# Side-chain swaps in an antibody against a SnoaL-like protein

The starting design is an antibody Fv modelled against a SnoaL-like domain-containing protein from Sphingomonadales. Its heavy chain lies across target strands and loops and reaches a helix that the light chain also contacts.

Target sequence: MSAEAALRRTAERYALGADRRDKTLWREVLADDVEITGPGFAIVGREANLGSIDHLAHAFKATRHVVHDQDVTVEGDTARGETRSTAEHRMTGPDGRDLLLVWAIRYQDCWRREGESWKFTRRALIVDWEELRPVGDVGGGAA

Starting design: VH: QVQLVQSGAEVKKPGASVKVSCKASGYTLTSPEMHWVRQAPGQGLEWMGYILLPLNLAKYNEKFKGKATMTSDTSASTAYMELSSLRSDDTAVYYCARAEPGFQFLDYWGQGTTVTVSS VL: DIVMTQSPSTLSASVGDRVTITCKASQSISMYLAWYQQKPGKAPKLLISDGSTLQSGVPSRFSGSGSGTEFTLTISSLQPDDFATYFCQQYDKYPYTFGQGTKLEIK

Structure prediction before any mutation:
């Protein structure tokens, strides 16, 4: 697997870990000293960052993070670049309707190789735009 | 840097209404929620509810239903809270606050708006 | 509604002391508790989220612990800047609720 493919795989596993509420996946993709930042927050350290999975589960009924394109530069055991993604968040609105919050995301990413894997040392989340709209379940159930 | 700037202090008579504004400044929209918190003189903090800014939809603490009306003007990056039928026990400082994006704890606060209701 | 009970209501201590403030929830709130500091005439400032996560820019002498129904804020070595009222807040279930506050006074 090329370094670029491994960097993308780390981003995909991050997305799956968030959506499956899988802290074990996140432990495998986050370095112990990782910093994850976004508009209005900065969380330092792997264990502190695992708490974000709990917050996603608490705030949203479901999430789906989709990894799109990446533009990366690899220098020995480190890498940096940008990962583009879409994050969908299902939530119950104040009036009881199901809502979908959608973020158009650019991650400014840094990785370090640790053994056979590449782990995030930094992810800076930039939300370029968002959409909030009504949403429904497929077919209203088991049709 | 995110700042929430609230409208100035208000002195009102019983029975009147007041509308407090909260404008985001130097701010990229990342959380759709704006929360309102009140603090009566010498008292603790009370969560009043929140508004989803893009949809102009509010969730109220039951205690404040019928007293407070929250609205938004997304084009002006401004949330509003109107208090109706003011009484002396509505005298308080009213804060707007935002949850950290993806989280529900309040890490951005306005400076507060003092509303004084006196006859 | 989840009732948050803080103790003590007032705490007098000297610079250098280790101080502890407790917050008890009337039902389990898991880890969804924040601690705020409020100085007179100012808005609250977030210190700790999720029971124990220290916020950026908050001095390391502040720490939080606990989960479920009982939570503790500790200042390991009290400084003059720590004069304030401290509030806990649960954000597990609506309506969100705050503790009554603990006023920290220096002797």
């Amino acid at each position: 697997m090329s370094a670029e493919a491994a960097l993308r795989r780390t981003a995909e596993r991050y997305a799956l870990g968030a959506d499956r509420r899988d802290k074990t996946l996140w432990r495998e993709v986050l370095a112990d000293d990782v910093e994850i930042t976004g508009p209005g927050f900065a969380i330092v350290g792997r264990e502190a960052n695992l708490g974000s999975i709990d917050h996603l589960a608490h705030a949203f009924k479901a999430t789906r993070h989709v990894v799109h394109d990446q533009d990366v530069t690899v220098e020995g055991d480190t890498a940096r670049g940008e990962t583009r993604s879409t994050a969908e968040h299902r939530m119950t609105g104040p009036d009881g309707r199901d809502l979908l919050l959608v973020w158009a995301i650019r991650y400014q990413d840094c990785w370090r190789r640790e053994g056979e894997s590449w782990k995030f040392t930094r992810r800076a989340l930039i939300v370029d735009w968002e959409e909030l709209r009504p949403v429904g379940d497929v077919g209203g159930g088991a049709a | 840097q995110v700042q929430l700037v609230q409208s100035g202090a208000e002195v009102k008579k019983p029975g009147a209404s007041v509308k407090v504004s909260c404008k985001a400044s130097g701010y990229t929209l990342t959380s759709p929620e704006m929360h309102w918190v009140r603090q009566a003189p010498g008292q603790g903090l009370e969560w009043m509810g929140y508004i989803l800014l893009p949809l102009n939809l509010a969730k109220y603490n039951e205690k404040f239903k019928g007293k407070a009306t929250m609205t938004s003007d997304t084009s002006a990056s401004t949330a509003y809270m109107e208090l109706s039928s003011l009484r002396s026990d509505d005298t308080a400082v009213y804060y707007c606050a935002r949850a950290e994006p993806g989280f529900q704890f309040l890490d951005y606060w306005g400076q507060g708006t003092t509303v004084t209701v006196s006859s | 509604d989840i009732v948050m009970t803080q103790s003590p209501s007032t705490l007098s201590a000297s610079v250098g002391d280790r101080v502890t403030i407790t917050c008890k929830a009337s039902q389990s709130i898991s880890m969804y508790l924040a601690w705020y500091q409020q100085k007179p005439g100012k808005a609250p400032k977030l210190l700790i989220s999720d029971g124990s996560t220290l916020q950026s820019g908050v001095p390391s002498r502040f720490s939080g612990s606990g989960s479920g129904t009982e939570f503790t804020l500790t200042i390991s070595s009290l400084q003059p800047d720590d004069f304030a009222t401290y509030f806990c807040q649960q954000y597990d279930k609506y309506p969100y609720t705050f503790g009554q506050g603990t006023k920290l006074e220096i002797k």

Numbering is sequential along each chain. Heavy-chain CDR-H2 covers target Met91, Pro94, Leu99 and Leu132, while heavy-chain Phe103 in CDR-H3 rests against target Phe41, Ile43 and His55. The light-chain loops gather around target Asp54, His55 and His58 on the helix.

All structures and binding changes here are computed predictions, not measurements. Each variant is built from and compared with the incumbent, the best design so far.

## Heavy-chain p.Pro54Ile

Problem: What happens when isoleucine replaces this CDR-H2 proline?

Solution: The swap is predicted to leave binding about the same, so the incumbent stays. Both nonpolar side chains touch target Leu132, suggesting that either suits this spot. Elsewhere, heavy-chain Gln104 loses target Ala59, and light-chain Asp92 loses a backbone hydrogen bond to target His58, without evident net cost.

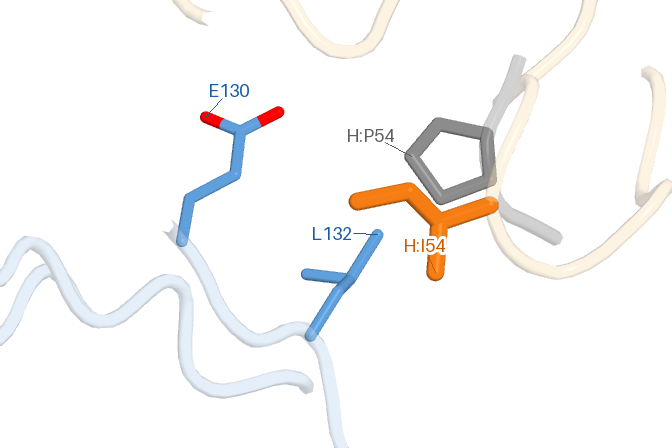
Heavy-chain p.Pro54Ile, with the old side chain gray, the new one orange, and target Glu130 and Leu132 blue. In every panel, a dashed line is a polar contact in that particular model; the description keeps to bonds found in a majority of the models.

## Heavy-chain p.Pro101Glu

Problem: How does glutamate fare in place of this CDR-H3 proline?

Solution: This variant is expected to be a weaker binder and is set aside. Proline only grazes target Pro39 and Trp103, and glutamate cannot be placed reliably. A charge may be unwelcome in these nonpolar surroundings, but no dependable contacts confirm that.

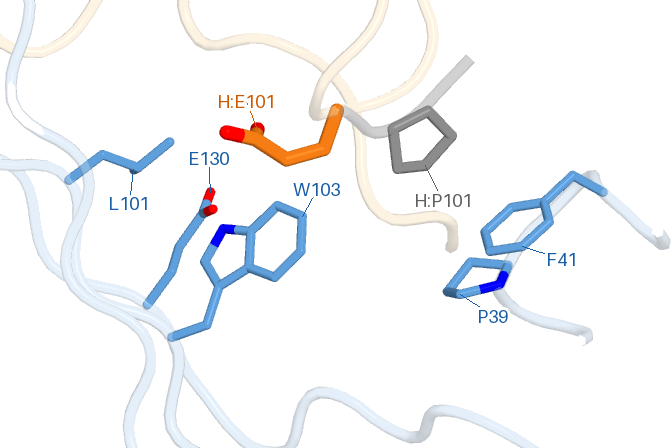
Heavy-chain p.Pro101Glu with target Pro39, Phe41, Leu101, Trp103 and Glu130.

## Heavy-chain p.Gly102Leu

Problem: What follows from exchanging this CDR-H3 glycine for leucine?

Solution: The swap is predicted to strengthen binding greatly, and the variant becomes the incumbent. Glycine scarcely reaches target His55, Ala59 and Trp103, whereas leucine nestles against target Phe41, Phe60 and Trp103. The gain probably comes from covering aromatic surface that glycine, with no side chain, leaves open.

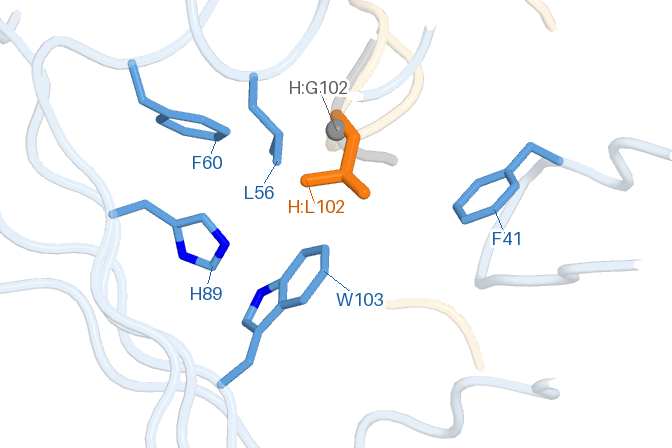
Heavy-chain p.Gly102Leu with target Phe41, Leu56, Phe60, His89 and Trp103.

## Heavy-chain p.Asn56Asp / light-chain p.Ser30Lys / light-chain p.Tyr32Trp

Problem: What is the joint effect of aspartate in CDR-H2 and lysine and tryptophan in CDR-L1?

Solution: Together they are expected to enhance affinity, and all are carried forward. Heavy-chain position 56 and light-chain position 30 have no consistent target contact before or after. Light-chain Trp32 keeps tyrosine's contacts with target His55 and His58 and also leans on target Asp54. Its broader ring is a plausible contributor, though the swaps are not separated.

The heavy-chain contacts shift too. Leu57 gains target Asp95, Pro101 trades target Trp103 for target Phe60 and Leu101, Glu100 leaves target Gly40, and Leu102 leaves target Phe41.

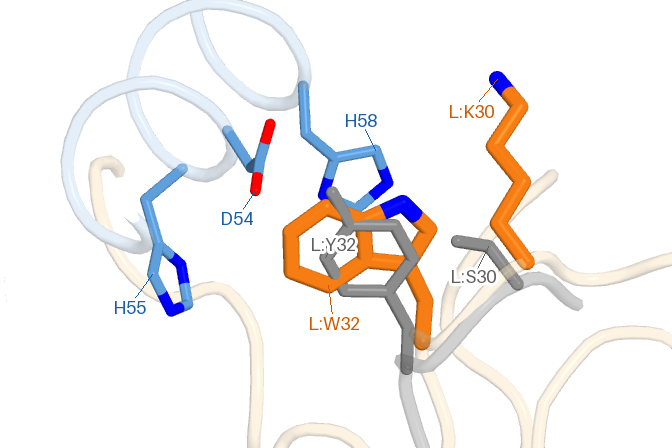
Light-chain p.Ser30Lys / p.Tyr32Trp with target Asp54, His55 and His58.

## Heavy-chain p.Thr28Ser / p.Thr30Ile / p.Pro101Ile

Problem: How do serine and isoleucine in CDR-H1 combine with isoleucine in CDR-H3?

Solution: The combination is predicted to improve binding and becomes the incumbent. Heavy-chain position 28 still has no steady contact. Where threonine brushes target Glu130, heavy-chain Ile30 lies against target Trp103, Val127 and Glu130. Heavy-chain Ile101 retains proline's contacts with target Phe60 and Met91 but not Leu101, and heavy-chain Leu102 loses target Phe60. Wider nonpolar contact from CDR-H1 may help, but no single swap can take the credit.

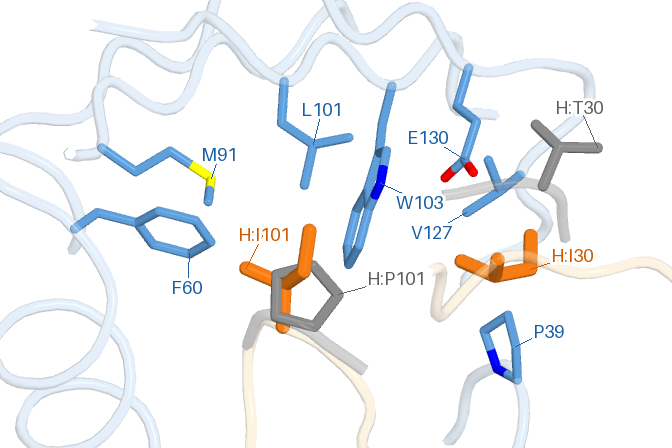
Heavy-chain p.Thr30Ile / p.Pro101Ile with target Phe60, Met91, Trp103, Val127 and Glu130.

## Heavy-chain p.Phe103Gln

Problem: What does glutamine do in place of this CDR-H3 phenylalanine?

Solution: It is expected to reduce affinity, so phenylalanine stays. The ring touches target Phe41 and His55, while glutamine keeps only His55. Heavy-chain Leu102 regains target Phe60, but that apparently cannot make up for the lost contact between aromatic rings.

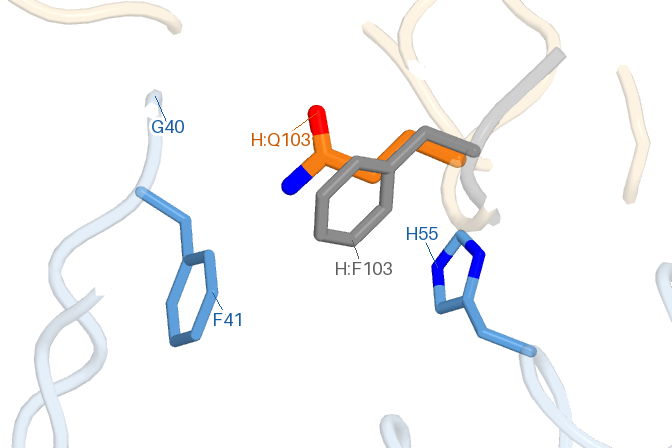
Heavy-chain p.Phe103Gln with target Gly40, Phe41 and His55.

## Heavy-chain p.Ile30Arg / light-chain p.Asp50Glu

Problem: What comes of arginine in CDR-H1 alongside a longer acid in CDR-L2?

Solution: Predicted affinity is essentially unchanged, and the incumbent remains. Heavy-chain Arg30 keeps contact with target Glu130 and adds a backbone hydrogen bond to it, but gives up isoleucine's contacts with target Trp103 and Val127. Light-chain Glu50 touches target His55 without aspartate's hydrogen bond, and heavy-chain Gln104 gains target His58. Gains and losses may cancel, or each may matter little.

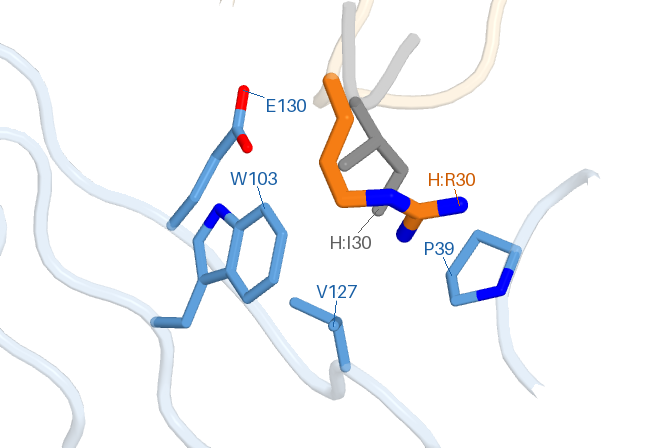
Heavy-chain p.Ile30Arg with target Pro39, Trp103, Val127 and Glu130.

## Light-chain p.Trp32His

Problem: How does histidine compare with tryptophan in CDR-L1?

Solution: The variant is expected to be a much weaker binder and is dropped. Tryptophan spans target Asp54, His55 and His58, but histidine reaches only His58. Light-chain Tyr91 also stops nestling against target His58, although light-chain Asp50 adds contact with target His55. The smaller, more polar ring seems unable to cover this face of the helix.

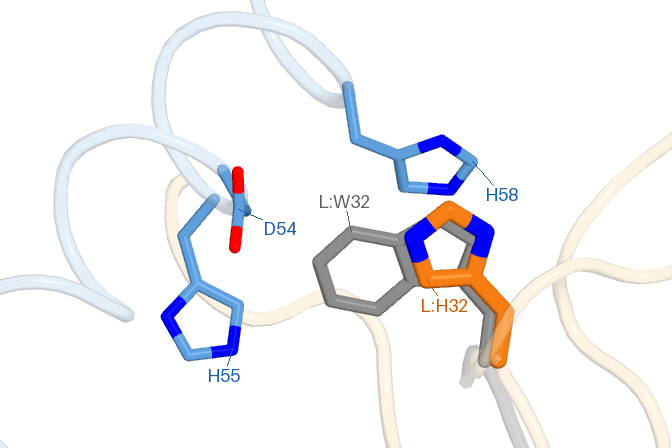
Light-chain p.Trp32His with target Asp54, His55 and His58.

## Heavy-chain p.Tyr50Arg / p.Ile101Phe

Problem: What results from arginine in CDR-H2 together with phenylalanine in CDR-H3?

Solution: The pair is predicted to impair binding severely, and neither swap is kept. Heavy-chain Tyr50 rests on target Pro94, a common pairing of rings, whereas arginine finds no steady partner. Heavy-chain Phe101 keeps target Phe60 and exchanges target Met91 for Leu101 and Trp103.

Among other heavy-chain residues, Leu52 loses target Pro94, Leu55 loses target Leu99, Leu57 trades target Asp95 for Leu132, and Glu100 gains target Gly40. This suggests an unsettled CDR-H2, though this variant alone cannot apportion the loss.

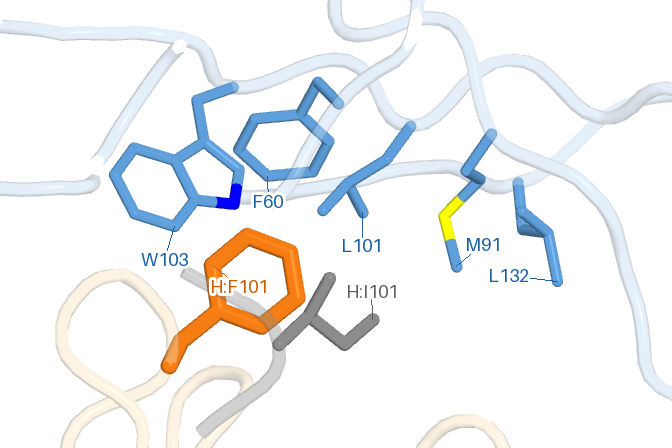
Heavy-chain p.Ile101Phe with target Phe60, Met91, Leu101, Trp103 and Leu132.

## Heavy-chain p.Ile101Phe

Problem: What does the same CDR-H3 phenylalanine do by itself?

Solution: Alone, it is predicted to weaken binding, so isoleucine stays. Phenylalanine retains target Phe60 and Met91 and adds target Leu101, while heavy-chain Leu57 loses target Asp95. These contacts do not clearly explain the decline, though the bulky ring may fit less comfortably. The loss is milder than with the pair, implying that heavy-chain p.Tyr50Arg adds harm there.

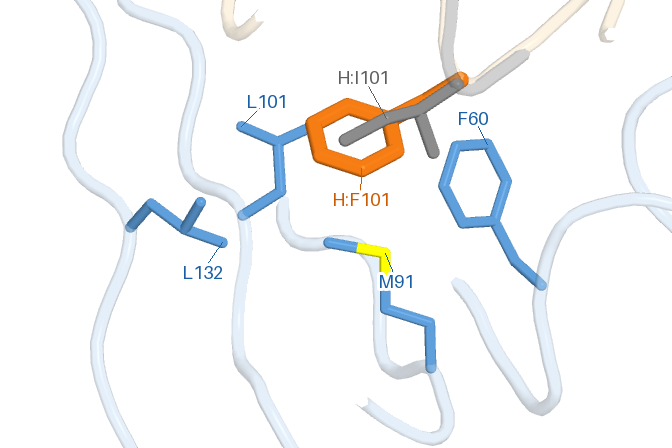
Heavy-chain p.Ile101Phe with target Phe60, Met91, Leu101 and Leu132.

## Heavy-chain p.Ala58Tyr / light-chain p.Asp50His

Problem: How does the design respond to tyrosine in CDR-H2 and histidine in CDR-L2?

Solution: These swaps are expected to reduce affinity and are discarded. Alanine at heavy-chain position 58 skims target Pro94, and tyrosine likewise only skims target Pro94 and Asp95. Light-chain His50 touches target His55 but lacks aspartate's hydrogen bond. The earlier variant with glutamate here also lacks that bond yet holds level, so its loss is an uncertain explanation, and either swap could be responsible.

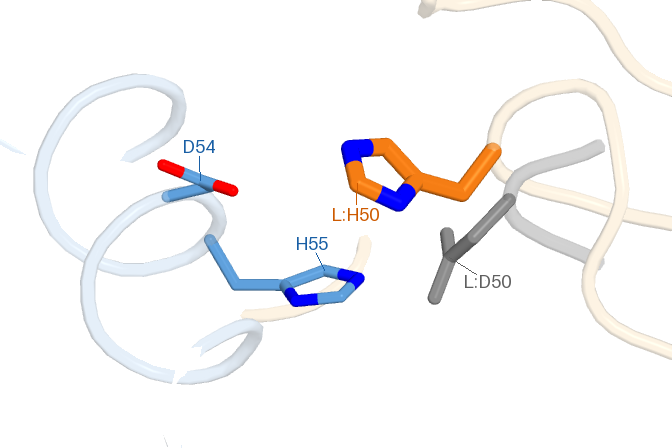
Light-chain p.Asp50His with target Asp54 and His55.

## Heavy-chain p.Pro54Ala / p.Glu100Met

Problem: What happens with alanine in CDR-H2 and methionine in CDR-H3?

Solution: This variant is expected to be a stronger binder and takes over as incumbent. Heavy-chain Ala54 keeps only a trace of proline's contact with target Leu132. Heavy-chain Met100 settles against target Pro39, which glutamate hardly reaches. A flexible nonpolar side chain plausibly suits that ring better than a charged one, although alanine could also contribute by relaxing its loop.

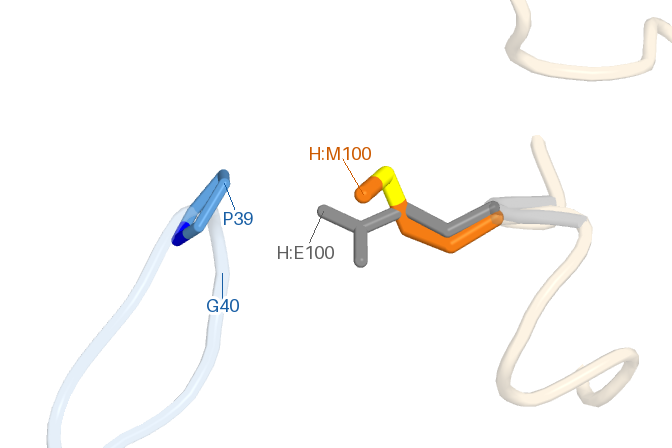
Heavy-chain p.Glu100Met with target Pro39 and Gly40.

## Light-chain p.Tyr91Arg

Problem: What is the effect of replacing this CDR-L3 tyrosine with arginine?

Solution: The swap is predicted to weaken binding sharply, and tyrosine is retained. Both residues make a backbone hydrogen bond to target His58, and the visible loss is heavy-chain Met100 leaving target Pro39. That hardly explains so large a drop. Perhaps tyrosine supports the neighbouring CDR-H3 in a way that charged, flexible arginine cannot.

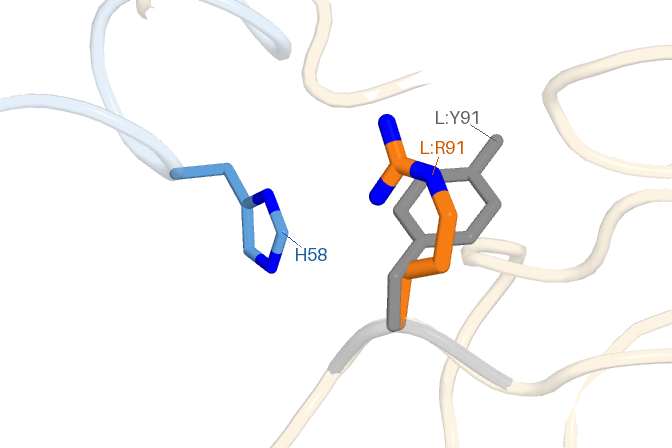
Light-chain p.Tyr91Arg with target His58.

## Heavy-chain p.Gln104Lys

Problem: How does lysine fare in place of this CDR-H3 glutamine?

Solution: The variant is expected to bind about as well as the incumbent, which stays. Lysine lies against target His58 and Ala59, which glutamine only brushes. The closer contact may be too modest to matter, or offset by the cost of partly shielding a charge from water.

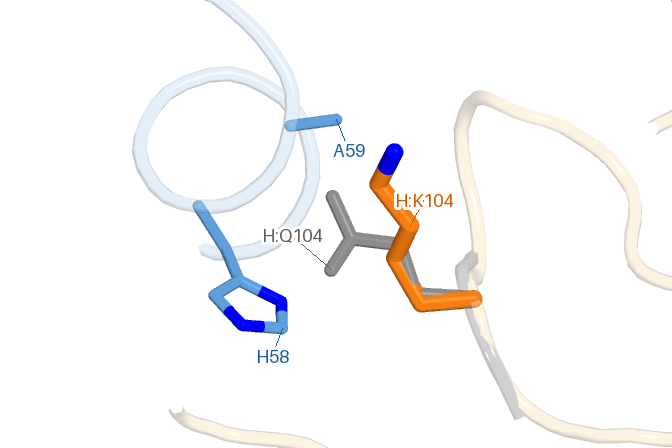
Heavy-chain p.Gln104Lys with target His58 and Ala59.

## The resulting design

The overall best carries heavy-chain p.Thr28Ser / p.Thr30Ile / p.Pro54Ala / p.Asn56Asp / p.Glu100Met / p.Pro101Ile / p.Gly102Leu and light-chain p.Ser30Lys / p.Tyr32Trp. It is expected to be a much stronger binder than the starting design, and its interface is modelled with confidence.

Final design: VH: QVQLVQSGAEVKKPGASVKVSCKASGYSLISPEMHWVRQAPGQGLEWMGYILLALDLAKYNEKFKGKATMTSDTSASTAYMELSSLRSDDTAVYYCARAMILFQFLDYWGQGTTVTVSS VL: DIVMTQSPSTLSASVGDRVTITCKASQSIKMWLAWYQQKPGKAPKLLISDGSTLQSGVPSRFSGSGSGTEFTLTISSLQPDDFATYFCQQYDKYPYTFGQGTKLEIK

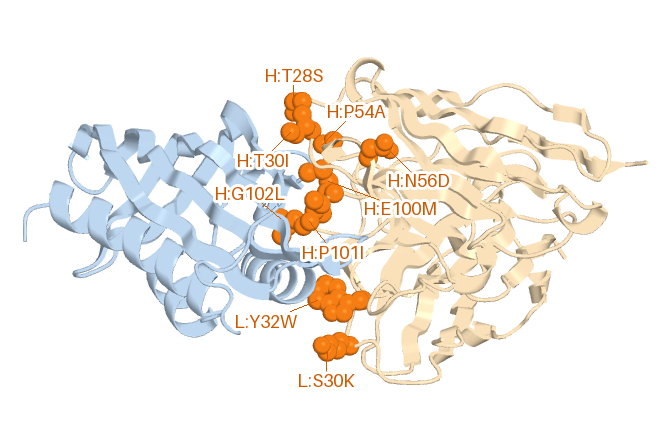
The whole final complex, with the target pale blue, the binder pale orange, and side chains that differ from the start as orange spheres.

## What this target wants from a binder

The predictions favor a nonpolar stretch in heavy-chain CDR-H3. In the final model, Met100 meets target Pro39, Ile101 meets target Phe60 and Met91, Leu102 has shifted to target His55 and Leu56, and Phe103 meets target Phe41 and His55. Single swaps support leucine over glycine at 102, phenylalanine over glutamine at 103, and isoleucine over phenylalanine at 101. Methionine at 100 is supported only as part of a pair.

At the target helix, the predictions favor large aromatic residues at light-chain positions 32 and 91. Light-chain Asp50 adds a hydrogen bond to target His55, of uncertain importance. Heavy-chain Tyr50 and the nearby CDR-H2 leucines cover target Pro94, Leu99 and Leu132, while heavy-chain Ile30 and Ser31 hydrogen-bond to target Glu130. Heavy-chain positions 54 and 104, and perhaps 30, appear more tolerant.

The predictions disfavor glutamate or phenylalanine at heavy-chain position 101. They also argue against trading the interface's aromatic residues for polar or charged ones, particularly histidine at light-chain 32, arginine at light-chain 91 and, probably, arginine at heavy-chain 50.